# A helical minibinder against an actinomycete NAD-binding protein

The starting design is a 75-residue minibinder that lays its first two helices against an NAD-binding protein from Actinomycetes.

Target: MTKLLNNVMTMSNLKNAVDLVRLAQQLNVDIPAVLDVISDSSGGSASLRTLGTVITPHLQGLMRKDIEHFADAVRAQGFDPEELRRRALAGADGLVKAVALATAPGHAA

Starting design: SKSDYNAAVIRNYITKTLEHVRKASSDDEFAEQVAFARGAVEQLIDEFGVTPQQARDNRDYFRELARRFKAERAQ

Backbone model:
């Protein structure tokens, strides 16, 4: 259970990071520089700090499987996992683009 | 241009991802991770604004780098 809860939290935090990267792209800022500052601030997370360096497409597939296992376990306890499940899964959907942008060369503001 | 920057972002992603994949513990894992990385590169080409030539150049770069890393494992 704890590993499944951690994976769900990781993917939920990645959803927030993906949304931030999309906004930063629209704002035409230096995405890696902004993420570096935020990672040392109250808005940081381990997920944000590692974005783009170690999360491969293969690993995100394994995380999706763990999210569904978590959802099944929550349902077996008689609770509704859908809000957290959907948020966690959405973190995987934008991950490839966010990783590419998070590791990109500098971009003039 | 914006498309030139996008093409460079994709090329950098190819390099970093395949550098990670080259460290796979077995040839089967290497092949599997290359297949996933190829799908990710196609997604980036579809989502970023790049010219058809830039898309071809990035696909060629991916194939050549993946082939080179595969050959290194055979040594």
């Amino acid at each position: 259970m704890t590993k499944l809860l951690n994976n769900v939290m990781t993917m939920s935090n990645l959803k927030n990071a993906v949304d931030l990267v999309r906004l930063a792209q629209q704002l035409n800022v230096d995405i890696p520089a902004v993420l570096d500052v935020i990672s040392d601030s109250s808005g940081g997370s381990a997920s944000l700090r590692t974005l783009g360096t170690v999360i491969t497409p293969h690993l995100q597939g394994l995380m999706r499987k763990d999210i569904e296992h978590f959802a099944d376990a929550v349902r077996a306890q008689g609770f509704d996992p859908e809000e957290l499940r959907r948020r966690a899964l959405a973190g995987a959907d934008g991950l490839v683009k966010a990783v590419a942008l998070a590791t990109a060369p500098g971009h003039a503001a | 241009s914006k498309s030139d920057y996008n093409a460079a972002v994709i090329r950098n992603y190819i390099t970093k991802t395949l550098e990670h994949v080259r460290k796979a513990s077995s040839d089967d894992e290497f092949a599997e991770q290359v297949a996933f990385a190829r799908g990710a590169v196609e997604q980036l080409i579809d989502e970023f604004g790049v010219t058809p030539q830039q898309a071809r150049d990035n696909r060629d770069y991916f194939r050549e780098l993946a082939r080179r890393f595969k050959a290194e494992r055979a040594q």

Binder helix 1 runs along the target's C-terminal segment, with V9 and Y13 against target A100, and Y5 and N12 hydrogen-bonded to the target backbone. Helix 2 reaches from target P57 and H58 across V96 to K97 and L101. Every structure and binding outcome here comes from computation rather than experiment.

## 1. F48W

F48W, on binder helix 2, is predicted to weaken binding. The phenylalanine rests against target K97 and L101, whereas the tryptophan mutant cannot be placed reliably on the target. The larger indole may not fit this edge of the interface. The starting design remains the running best.

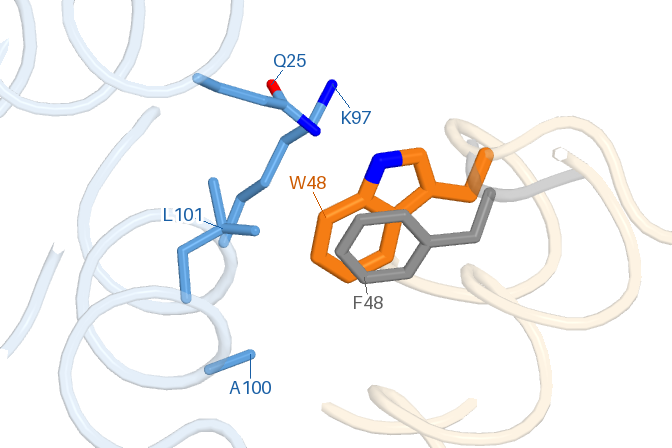
F48W beside target K97, A100 and L101, with the old side chain gray, the new one orange and target residues blue. Each close-up shows one of several predicted models, with close polar atoms joined by dashes; the text follows the consensus of the predictions, so the two can differ.

## 2. K16R

In the model, K16R seems inconsequential for binding. On helix 1, the lysine lies against target T103. Arginine keeps that contact and adds a hydrogen bond to the backbone of target G52. The bond brings no evident benefit, perhaps because ordering a long side chain and stripping its water offset the gain. Lysine stays.

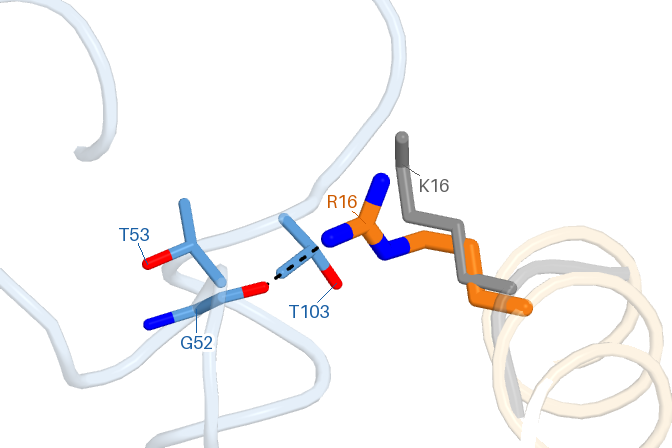
K16R with target G52, T53 and T103.

## 3. F36L

There is reason to expect that F36L makes binding stronger. Both side chains meet target P57 and H58 from helix 2, but the contacts of helix 1 shift. Binder Y13 and K16 now reach target I55, K16 stops packing against T103, and binder H20 forms a hydrogen bond to T56. The smaller leucine may let the helices settle more closely. This mutant becomes the running best.

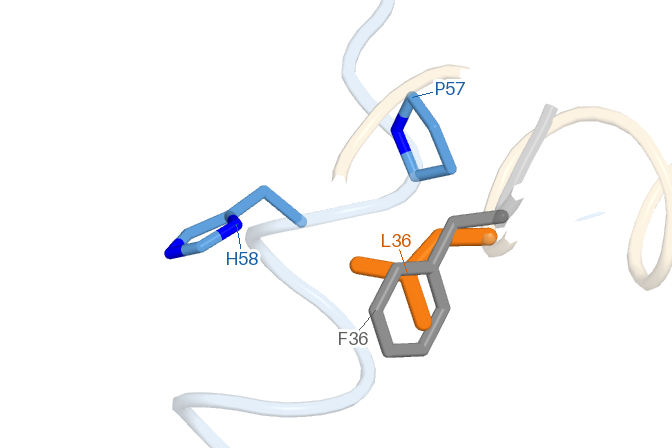
F36L with target P57 and H58.

## 4. K16N

The predicted affinity with K16N exceeds that of the running best. The lysine now touches target I55 and hydrogen-bonds to the backbone of T103, while asparagine lies against V54 instead. Binder H20 also gains V54, and Q43 gains V96, although Y13 leaves I55 and H20 loses its bond to T56.

A short, neutral side chain appears to suit the target loop around V54, even at the cost of hydrogen bonds. The edit is carried forward.

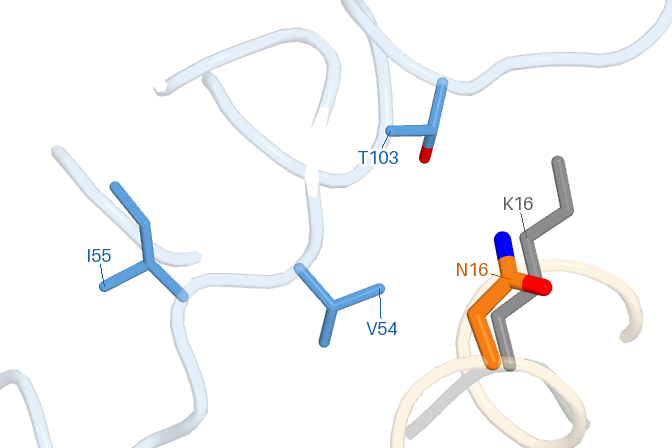
K16N with target V54, I55 and T103.

## 5. N6L

With N6L, the modelled binder holds the target more firmly. The asparagine, early in helix 1, has no lasting contact with the target, and leucine only grazes Q25. So faint a contact explains little, though leucine's greater preference for helices could steady this end of the binder. N6L joins the running best.

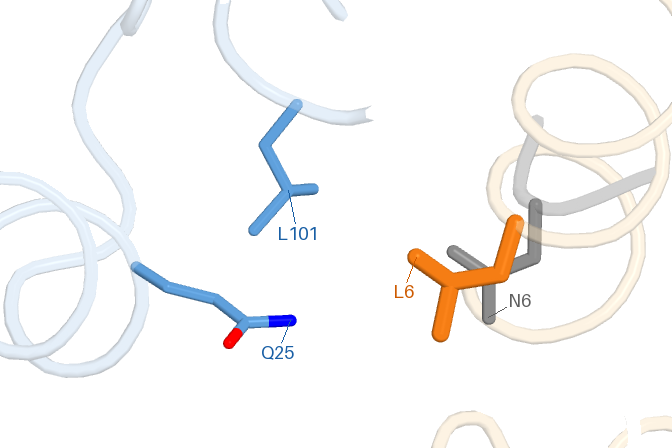
N6L with target Q25 and L101.

## 6. L6I

Once L6I is in the sequence, affinity is expected to be lower. The light touch on target Q25 disappears, and nothing replaces it. Isoleucine is just as large and nonpolar, but it branches next to the backbone and favors helices less, so shape may matter more here than hydrophobicity. Leucine is retained.

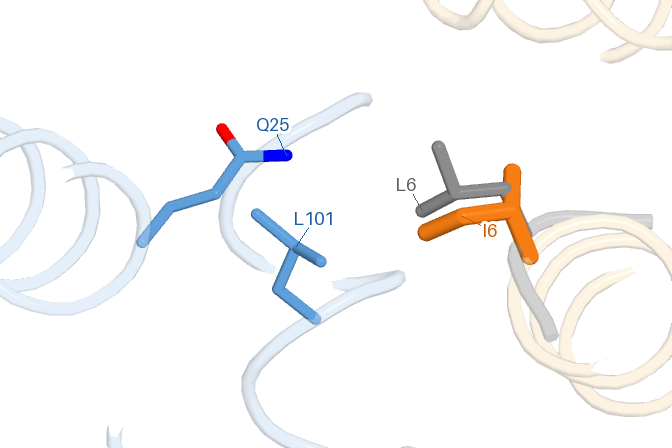
L6I with target Q25 and L101.

## 7. A40L

A40L weakens predicted binding. Alanine sits mid-interface on helix 2, against target P57 and V96, and leucine touches the same pair. Around it, binder Y13 moves from target V99 to V96, T17 and V21 reach P57, and H20 loses V54. The added bulk probably pushes the binder into a poorer fit despite the new contacts. Alanine stays.

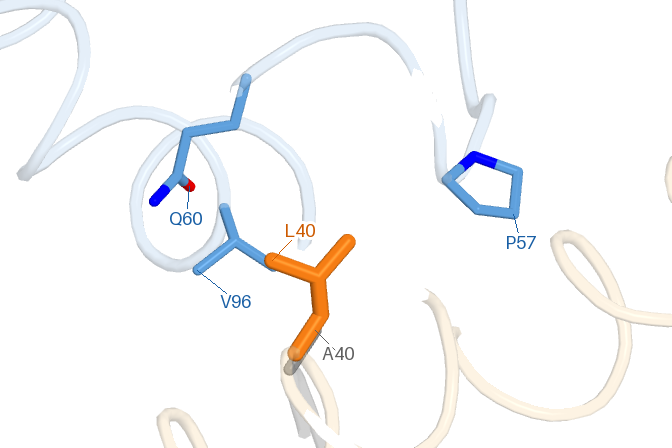
A40L with target P57, Q60 and V96.

## 8. E47R

Placed in the running best, E47R is computed to be strongly unfavorable to binding. The helix 2 glutamate only brushes target K97, yet the arginine mutant has no dependable docked position. A likely cause is that attraction to the lysine turns into repulsion, since charges act beyond the range of direct contact. The edit is dropped.

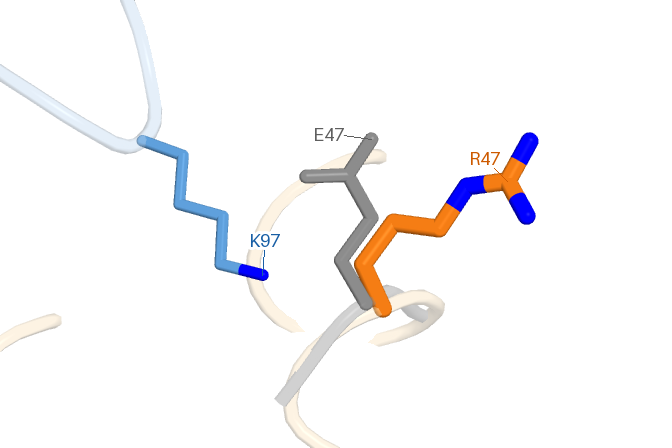
E47R laid onto the earlier design's pose, beside target K97.

## 9. Y61A

Y61A can be expected to make binding neither stronger nor weaker. Neither residue engages the target from this helix 3 position, which probably explains the tolerance. Binder V9 picks up target L101 without evident benefit, and the running best keeps its tyrosine.

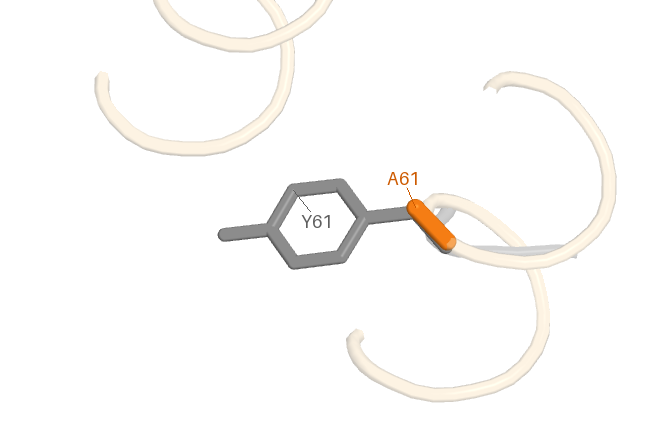
Y61A, with no target residue close enough to be drawn.

## 10. P52A

The computed affinity with P52A roughly equals that of the running best. This helix 3 position makes no sustained target contact with either residue, and the interface appears indifferent to proline's backbone constraint. The edit is not adopted.

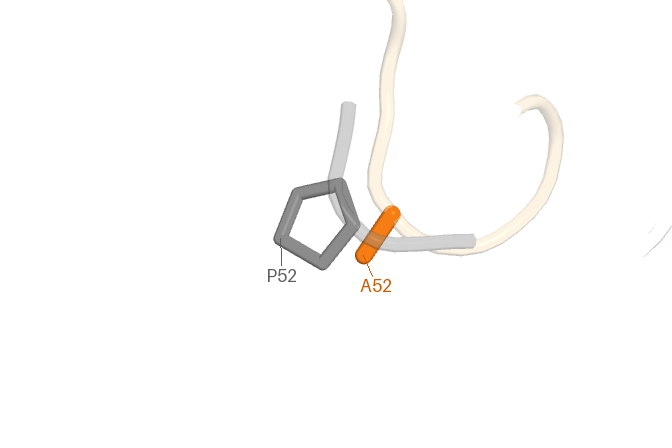
P52A, with no target residue close enough to be drawn.

## 11. Q43E

With Q43E, the binder is predicted to hold the target about as firmly. Glutamine and glutamate both lean on target V96 from helix 2. Their shared hydrocarbon stem presumably supplies the contact, leaving the charge at the tip with little net effect. Glutamine remains.

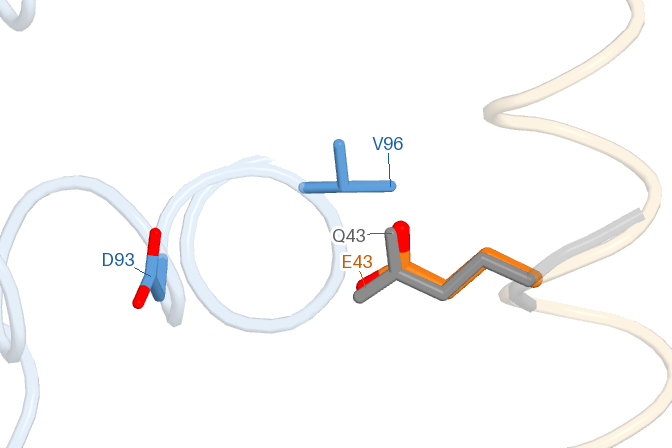
Q43E with target D93 and V96.

## 12. N16R

Once N16R is introduced, modelled affinity is lower. Asparagine's contact with target V54 gives way to an arginine contact with T103, while binder Y13 loses V99 and Q43 loses V96. Arginine performs like lysine in mutant 2, and both trail asparagine, suggesting that long, positively charged side chains fit less well here. Asparagine is kept.

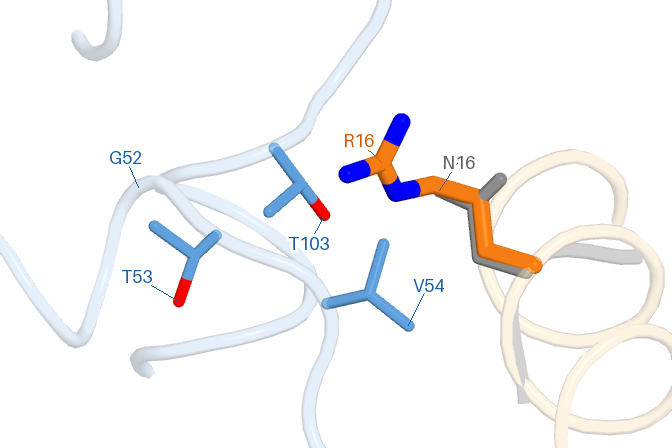
N16R with target G52, T53, V54 and T103.

## 13. Y5L

Y5L greatly weakens predicted binding. In the running best, this helix 1 tyrosine only skims target A104, P105 and G106. Leucine leaves them and brushes A108, while binder V9 gains L101. The broad ring may help to position the target's tail, but such light contacts do not account for so large a loss. Tyrosine stays.

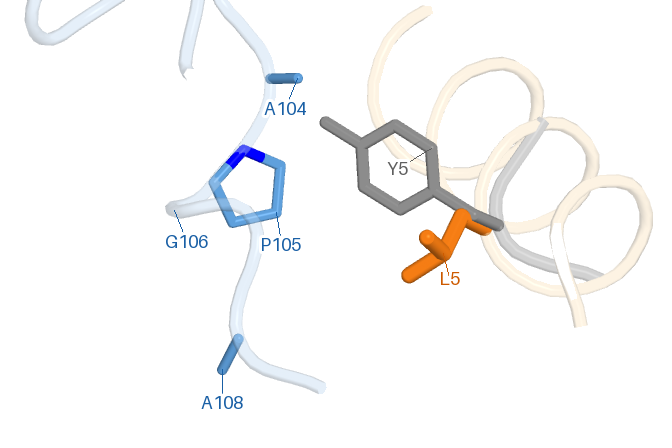
Y5L with target A104, P105, G106 and A108.

## 14. Y13F

In the model, Y13F appears unfavorable to binding. The helix 1 tyrosine covers target V99 and A100. Phenylalanine keeps A100 but trades V99 for P57 and V96, and binder T17 also reaches P57. The hydroxyl may help orient the ring, although no hydrogen bond from it to the target is seen. A similar shift accompanies A40L, hinting that this arrangement is less favorable. The edit is discarded.

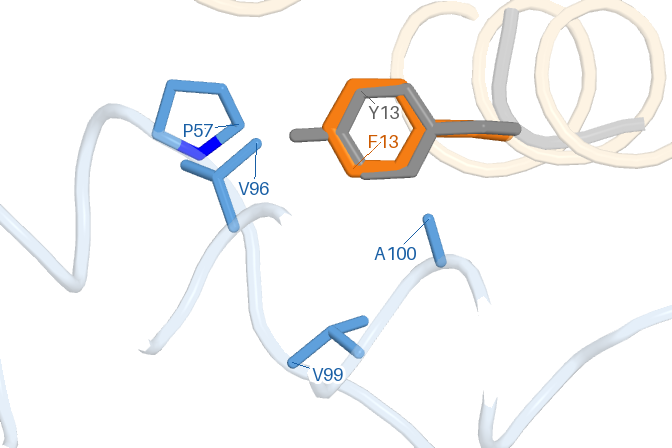
Y13F with target P57, V96, V99 and A100.

## 15. L44Y

There is reason to expect that L44Y makes binding much weaker. The helix 2 leucine nestles among target V96, K97 and A100, whereas the tyrosine mutant yields no convincing complex. A longer, rigid ring with a polar tip probably cannot be accommodated against this stretch of target helix. Leucine is retained.

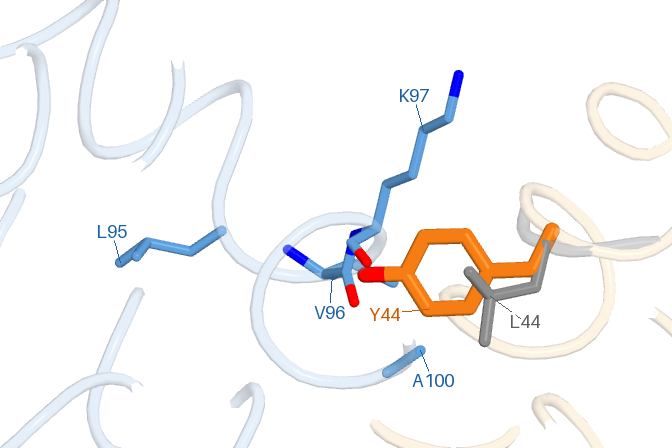
L44Y laid onto the earlier design's pose, with target L95, V96, K97 and A100.

## 16. A37I

The predicted affinity with A37I about matches that of the running best. Alanine on helix 2 just reaches target P57, and isoleucine rests fully against it. There seems to be room for bulk here but no reward for it, so alanine remains.

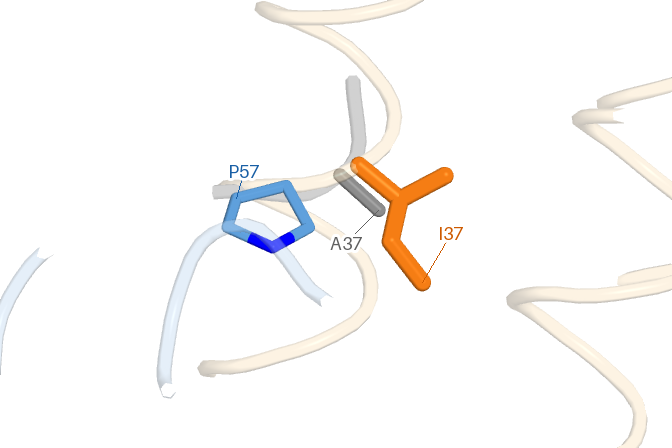
A37I with target P57.

## What the target wants from a binder

The best design carries F36L, K16N and N6L. It has a confidently modelled interface and is predicted to bind far better than the starting design.

Final design: SKSDYLAAVIRNYITNTLEHVRKASSDDEFAEQVALARGAVEQLIDEFGVTPQQARDNRDYFRELARRFKAERAQ

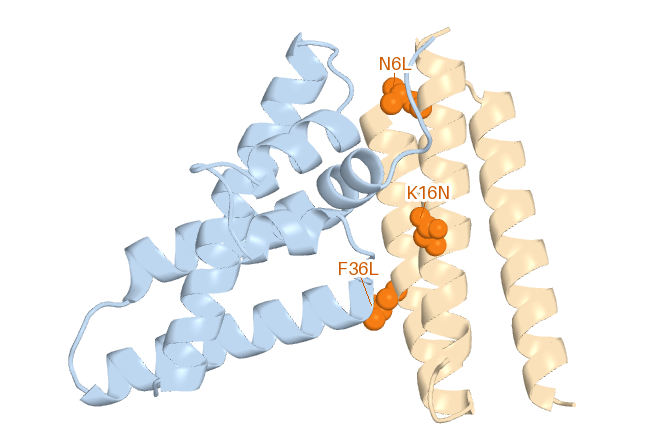
The final complex, with the target pale blue, the binder pale orange and the side chains that differ from the start as orange spheres.

The predictions favor a close, largely nonpolar fit over target P57 and the helix from V96 to L101. On binder helix 2, this means leucine at 36 and 44, a small alanine at 40 and phenylalanine at 48. The acidic E47 near target K97 is worth keeping, while position 43 accepts an amide or an acid.

On helix 1, V9 and Y13 cover target A100, and N12 hydrogen-bonds to the backbone of T103. A short, neutral N16 joins H20 against target V54. The predictions also favor tyrosine at 5 and leucine at 6, although neither makes firm contact.

The changes to avoid, on these predictions, are added bulk at binder positions 40, 44 and 48, long basic side chains at 16 and 47, and replacement of Y5 or Y13. An extra contact or hydrogen bond is not enough by itself, and seems to matter less than how the two helices sit as a whole.